# Mutating a minibinder against a putative restriction endonuclease

The target is a putative restriction endonuclease domain-containing protein from Gammaproteobacteria.

Target sequence: METKNQALLRACTLDDYLAQERVAEIRHEYLDGMVYDMAGETLEHSTICAKVSGELYAQLKGKPCRTLSPNMKILSGVYSPGQSKGLFSYPDVAVVCEEPKFHDERRDVLLNPILIVEVLSPGTELFDRDEKFLRYRTCLDSLQNYVLISTATPMVELFQRQPRGFWLYSDAVGMDATISLPAIDCELALADIYGRVSFPVDN

Starting binder sequence: MDRVSAILIDKDGVLEIEIYIVYPDGSISKKILIFDNPEVDLSYDPDDDAFIVRVKVKGNLTILIFKRIR

The predicted pose of the binder on its target:
């Protein structure tokens, strides 16, 4: 989580968070009883998110999978009344395939994404790489691909699930690179997702 | 969820295996294994439901077997 303001939400349990979040004016993530404001978004972050979502949407036409916007909540953990342990998150892009499963009939908390993309920002990178991914891979049995996309340099990282809780890392570096997302049979060309994106100048 | 989670990072001639053990109370322990210029073979044995990692460094073979022990 990035630097946190004192949140207006005072959720102590998963129940408290979800009830408050469903009527909140802005989004908050939740980890083990603590509520965090979501950071604002730069043009570069927004552009990458939109391009990734669009590329996957186009390639998934005719397949039983759909790309989801960052407004879909994902619960990583076992939902039990009165419990505080768990992660509610809003990934930058998520993909779900048949049959989508939800916490309840509101269908606003997804339980079974097959692929998650996080577009990194300086304030969130460590959390996305460490605690968030750990919760995703240990709690989301459906998750097959976890993708990290840099905003500092043209780089995409892929973690691929293997049997018995194993994950394989690979990356693609540079504007001429392509990376395959085998869980959904899609490809991302870095030139496509980073088009019109400016990177910080390294001196 | 498996009680063991592991990530293999094979990059620039270095294999790193990050092993996480998640205990029933939710606590976590982590171990990192690093191999320099290894020959790596990954296989899955469906009969034993086991993931097998074979790492060879200068003729020395290390075998990691990940399976459910029940």
């Amino acid at each position: 989580m990035e630097t946190k303001n004192q949140a207006l939400l005072r959720a102590c349990t998963l129940d408290d968070y979800l009830a408050q979040e469903r009527v909140a004016e802005i989004r908050h993530e939740y980890l083990d009883g603590m509520v965090y404001d979501m950071a604002g978004e730069t043009l570069e972050h927004s552009t990458i998110c939109a391009k990734v979502s669009g590329e996957l949407y186009a390639q998934l036409k005719g397949k039983p999978c759909r790309t989801l916007s960052p407004n879909m909540k994902i619960l990583s953990g076992v939902y039990s009344p009165g419990q505080s342990k768990g992660l509610f998150s809003y990934p930058d892009v998520a993909v779900v395939c048949e049959e989508p499963k939800f916490h309840d009939e509101r269908r606003d908390v997804l339980l079974n994404p097959i692929l998650i993309v996080e577009v990194l920002s300086p304030g969130t990178e460590l959390f996305d790489r460490d605690e968030k991914f750990l919760r995703y891979r240990t709690c989301l049995d459906s998750l097959q691909n976890y993708v990290l996309i840099s905003t500092a340099t043209p780089m995409v990282e892929l973690f691929q699930r293997q049997p018995r809780g194993f994950w394989l890392y690979s990356d693609a570096v540079g504007m001429d690179a392509t990376i395959s997302l085998p869980a959904i049979d899609c490809e991302l060309a870095l030139a496509d997702i980073y088009g019109r994106v400016s990177f910080p100048v390294d001196n | 969820m498996d009680r063991v989670s592991a990530i293999l990072i094979d990059k620039d001639g270095v294999l790193e295996i990050e092993i996480y053990i998640v205990y029933p109370d939710g606590s976590i322990s982590k171990k990192i294994l690093i191999f320099d210029n290894p020959e790596v073979d990954l296989s899955y044995d469906p009969d034993d439901d086991a993931f097998i990692v074979r790492v060879k460094v200068k003729g020395n073979l290390t075998i990691l077997i990940f399976k459910r022990i029940r």

All structures here, and all gains, losses and neutral effects, are computed rather than measured.

## I7Y, Y44I and V53W

The I7Y/Y44I/V53W variant's predicted affinity falls far below that of the starting binder, our first working design. Originally, binder I7 nestles among target F133, R137 and F159, while binder Y44 and V53 meet target P163 and F166, respectively. The variant cannot be placed reliably on the target. Larger rings may crowd the interface, but no single mutation can be blamed, and none is kept.

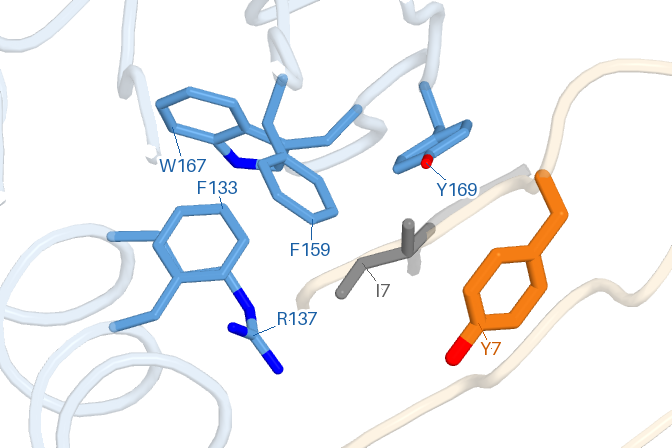
I7Y laid onto the earlier design's pose, with the old side chain gray, the new one orange, and target F133, R137, F159, W167 and Y169 blue. The close-ups each come from a single predicted structure, whose polar contacts are dashed; only those that persist from model to model count as bonds in the text.

## L42A

For the L42A variant, predicted binding is about level with the working design. Binder L42, on strand 4, rests against target L168, a contact the shorter alanine does not sustain. That contact therefore seems dispensable, though with no gain to carry forward, leucine stays.

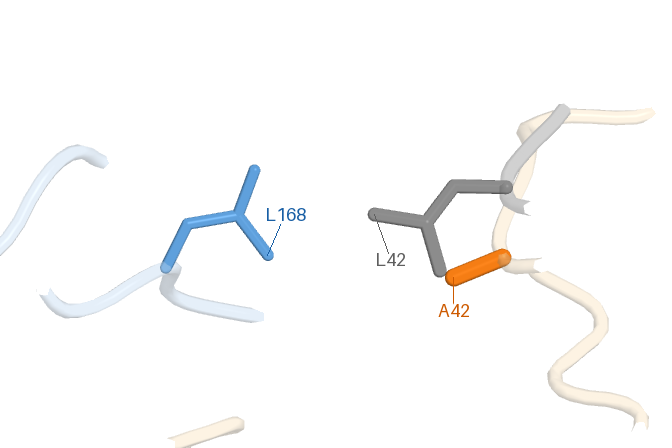
L42A shown with target L168.

## S5T

With S5T, the binder's predicted affinity rises. Serine, on binder strand 1, hydrogen-bonds to target R137. Threonine keeps that bond, adds close packing against the same arginine, and hydrogen-bonds to the backbone of target G165. Its extra methyl group plausibly fills space while its branching steadies the strand and orients the hydroxyl. This variant becomes the working design.

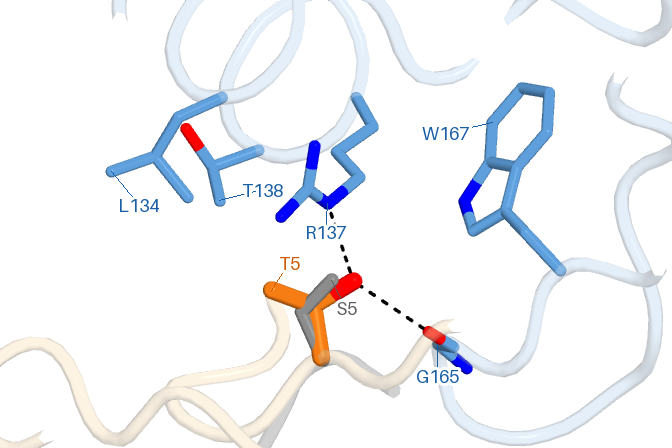
S5T shown with target L134, R137, T138, G165 and W167.

## I7F

The I7F form is predicted to perform far worse than the working design. Isoleucine's fit against target F133, R137 and F159 gives way to a complex with no dependable arrangement. Phenylalanine is also hydrophobic, so the likely problem is the size and shape of its rigid ring. Binder I7 stays.

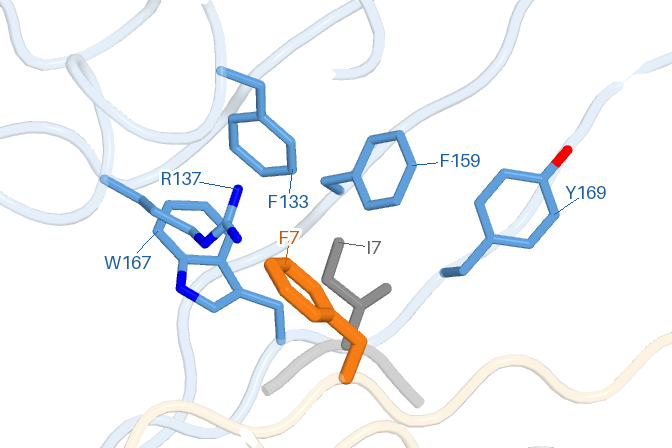
I7F shown with target F133, R137, F159, W167 and Y169.

## E16K

For E16K, binding is expected to hold. Neither glutamate nor lysine at this strand 2 position makes lasting contact with the target, which may be why reversing the charge matters so little. Elsewhere, binder R3 gains contact with target T138, without evident benefit. The mutation is not kept.

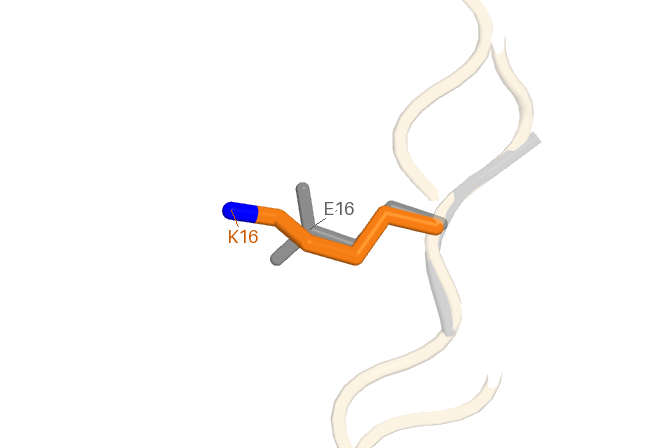
E16K, with no target residue close enough to be drawn.

## V22I

The V22I variant's predicted affinity is maintained. Binder V22 only grazes target L134 and T138, whereas the larger isoleucine settles against T138. Meanwhile, binder I28 loses its contact with target L134, so the two changes may cancel. The working design keeps valine.

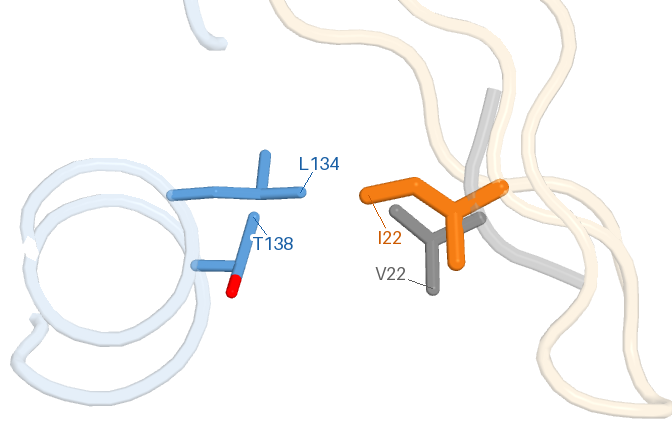
V22I shown with target L134 and T138.

## T5S, L61E and I69V

For the variant combining T5S, L61E and I69V, the computed result is a loss of binding. Serine at binder position 5 still hydrogen-bonds to target R137, but gives up the packing there and the bond to target G165. Binder positions 61 and 69 have no persistent target contact before or after. Undoing the helpful S5T is the likeliest cause, although the other mutations may contribute. All are dropped.

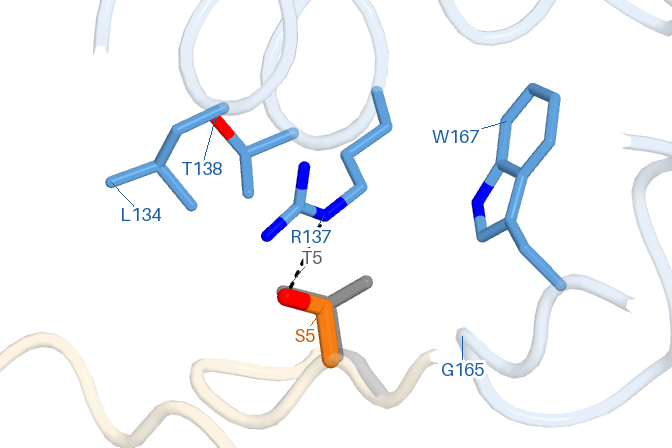
T5S shown with target L134, R137, T138, G165 and W167.

## I7M

With I7M, the binder's predicted affinity falls sharply. Methionine touches target F133, R137 and F159 just as isoleucine does, so the contacts alone do not explain the loss. Perhaps the site prefers isoleucine's compact, β-branched shape, which neither a flexible chain nor an aromatic ring reproduces. The working design is unchanged.

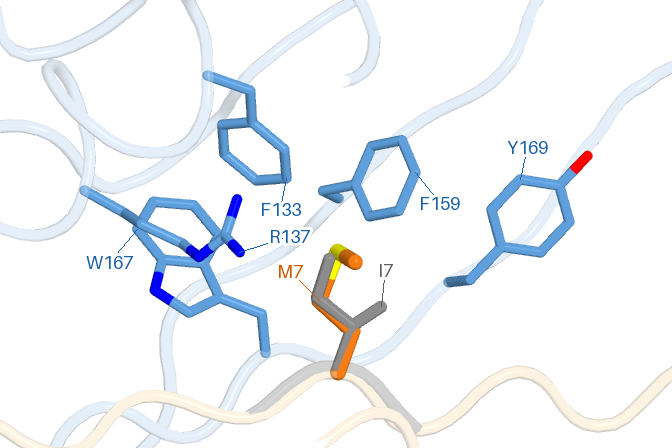
I7M shown with target F133, R137, F159, W167 and Y169.

## Y20F

The Y20F form is predicted to perform on a par with the working design. Either ring at this strand 2 position lies against target L134 and R137, and binder V22 now also meets target L134. The tyrosine hydroxyl appears to add little, but removing it brings no advantage, so tyrosine stays.

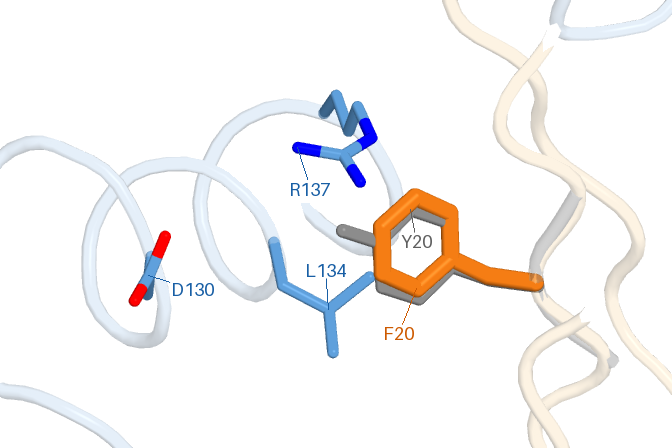
Y20F shown with target D130, L134 and R137.

## V4I, I28V and R68E

For V4I, I28V and R68E together, binding is expected to rise. Binder position 4 still only brushes target R164 and G165, and position 28 keeps its contact with target L134. The clearest chemical change is that binder R68 holds a positive charge near the positive target R164, whereas glutamate is negative and makes only slight contact. Relief of repulsion is a reasonable inference, but no variant isolates it. All three mutations enter the working design.

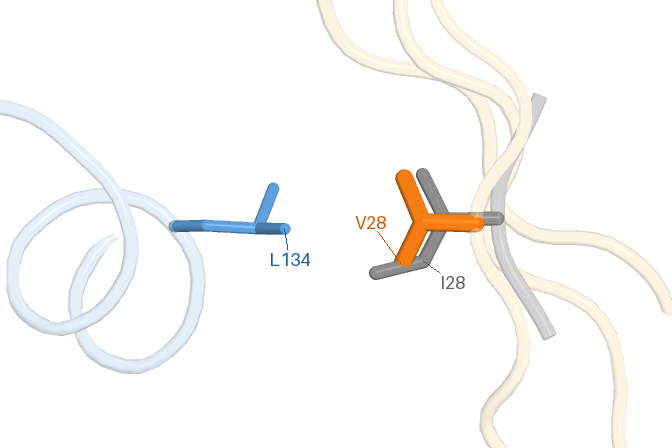
I28V shown with target L134.

## I7F in the updated working design

In this new background, the I7F variant's predicted affinity decreases steeply. Once again, replacing the isoleucine that sits among target F133, R137 and F159 leaves the binder's position uncertain. The gain made elsewhere apparently cannot compensate for a ring here, and binder I7 is retained.

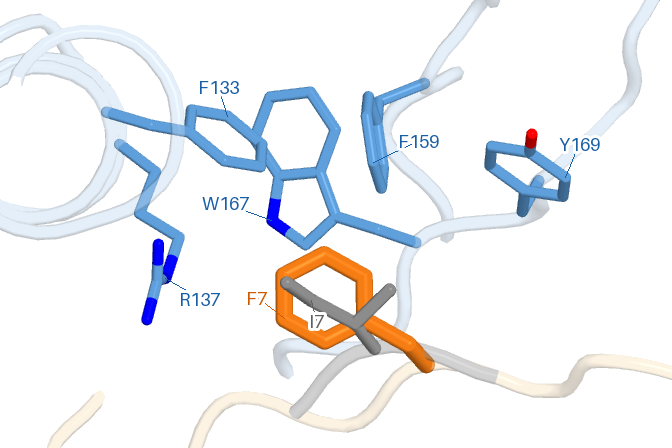
I7F shown with target F133, R137, F159, W167 and Y169.

## Y20Q

For the Y20Q variant, the result is a large loss in predicted binding. Glutamine hydrogen-bonds to target R137 but lacks the ring's packing against target L134 and R137. A new contact between binder I17 and target F166 does not rescue it. Read alongside Y20F, this suggests that a broad nonpolar surface is worth more here than a hydrogen bond. Tyrosine stays.

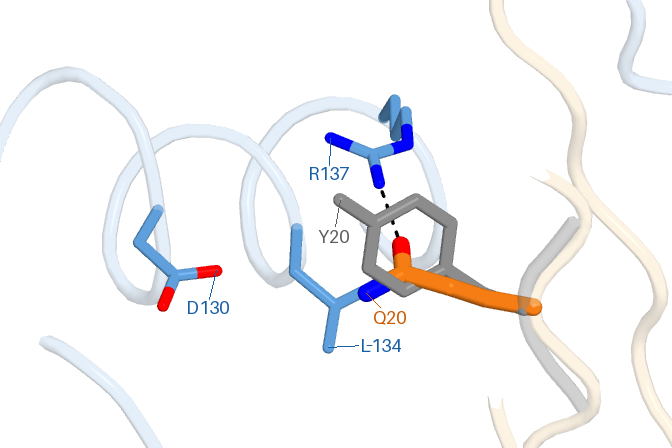
Y20Q shown with target D130, L134 and R137.

## A6L

With A6L, the binder's modelled affinity drops greatly. Like alanine, leucine touches target F166 and makes backbone hydrogen bonds with target G165 and W167. The losses appear elsewhere: binder L42, Y44 and F51 part from target L168, P163 and Q162, respectively. The larger side chain may wedge the surfaces apart, and it is not kept.

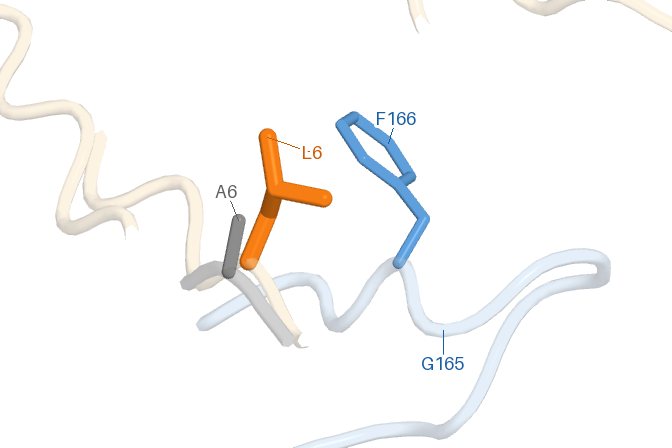
A6L shown with target G165 and F166.

## A6G

The A6G form is predicted to perform better than the working design. Glycine keeps the backbone bonds to target G165 and W167 but gives up contact with target F166, which binder I4 and I19 now reach. Binder L8, Y20 and V53 lose contact with target L168, L134 and F166, respectively.

Glycine often destabilizes a strand, yet the predictions here favor it over alanine, and alanine over leucine. One reading is that removing the side chain lets target F166 settle among the surrounding binder residues. A6G joins the working design.

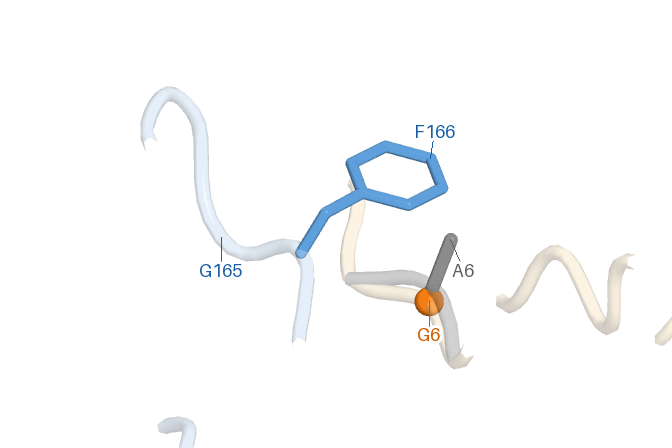
A6G shown with target G165 and F166.

## I4T, L42K and D49F

The I4T/L42K/D49F variant's predicted affinity decreases sharply. Binder position 4 trades its contact with target F166 for glancing ones with target R164 and G165. Binder K42 scarcely reaches target L168, and F49 cannot form aspartate's salt bridge with target R164. Nonpolar packing and charge pairing are lost together, so their shares cannot be separated. None of these mutations is kept.

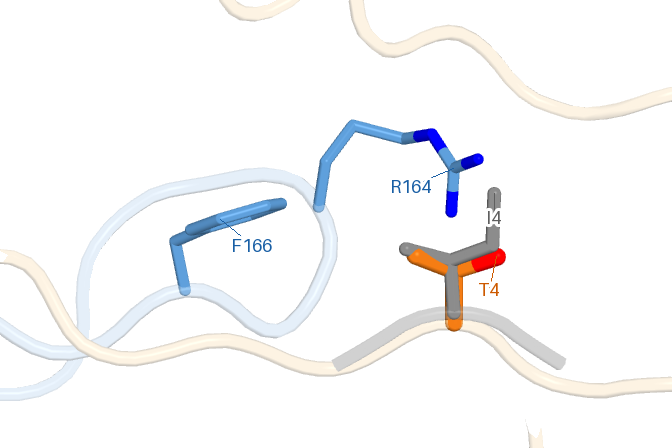
I4T shown with target R164 and F166.

## F51G

For the F51G variant, computed binding shows a large loss relative to the working design. Binder F51, on strand 5, spans target Q162, P163, R164 and F166, while glycine only skims R164. Binder I4 and I19 also lose target F166, and binder L42 loses target L168, although binder Y20 regains target L134. The ring seems to support the packing around it as well as its own, and it stays.

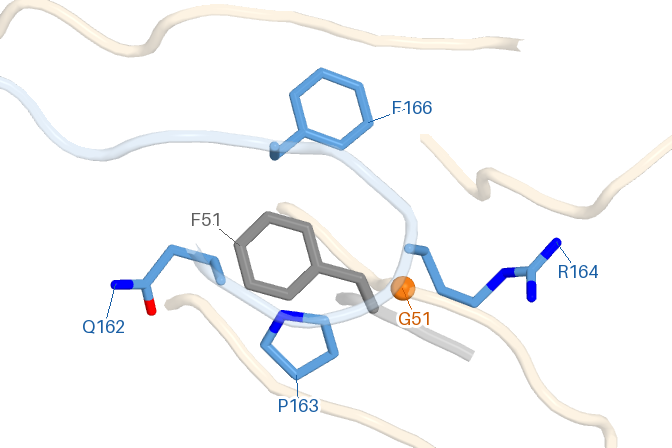
F51G shown with target Q162, P163, R164 and F166.

## R3M

For R3M, binding is expected to hold steady. Binder R3 leans on target T138, hydrogen-bonds to its backbone and forms a salt bridge with target D141. Methionine keeps only the packing. The polar interactions may offer little net benefit, perhaps because water competes for them. Arginine is retained.

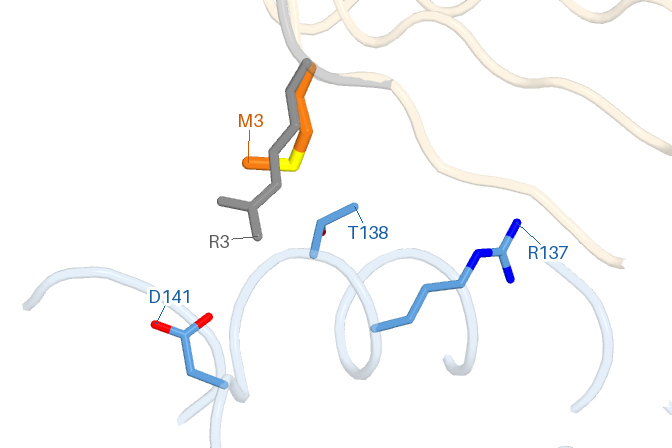
R3M shown with target R137, T138 and D141.

## The resulting design

The best design overall carries V4I, S5T, A6G, I28V and R68E. It is predicted to bind far better than the starting binder, and its interface is modelled with confidence.

Final binder sequence: MDRITGILIDKDGVLEIEIYIVYPDGSVSKKILIFDNPEVDLSYDPDDDAFIVRVKVKGNLTILIFKEIR

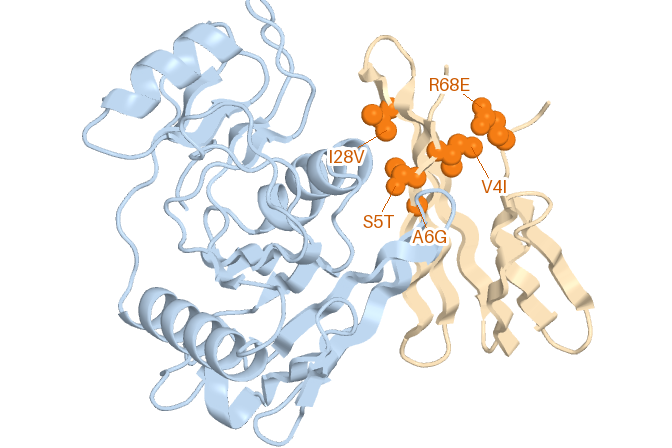
The whole final complex, with the target pale blue, the binder pale orange, and side chains that differ from the start as orange spheres.

## What this target wants from a binder

The predictions favor a binder strand that pairs with the target's backbone, through binder G6 and L8 to target G165, W167 and Y169. Along that strand, they prefer threonine at position 5 to engage target R137, glycine at 6 beside target F166, and isoleucine at 7 among target F133, R137 and F159. Binder I9 against target Y169 and a salt bridge from binder K11 to target D171 extend the interface, though neither is tested by mutation.

Around this pairing, the favored design has aromatic rings at binder position 20, against target R137, and position 51, across target Q162, P163, R164 and F166. The binder's nonpolar I4, L8, I19 and F66 also gather around target F166. Acidic binder residues at 49 and 68 appear to suit target R164, though that evidence comes only from combined mutations. Binder positions 3, 16, 22 and 42 tolerate the single substitutions tried.

The predictions argue against bulk at binder position 6, a ring or methionine at 7, and removing the ring at 20 or 51. More tentatively, they also discourage positive charge beside target R164.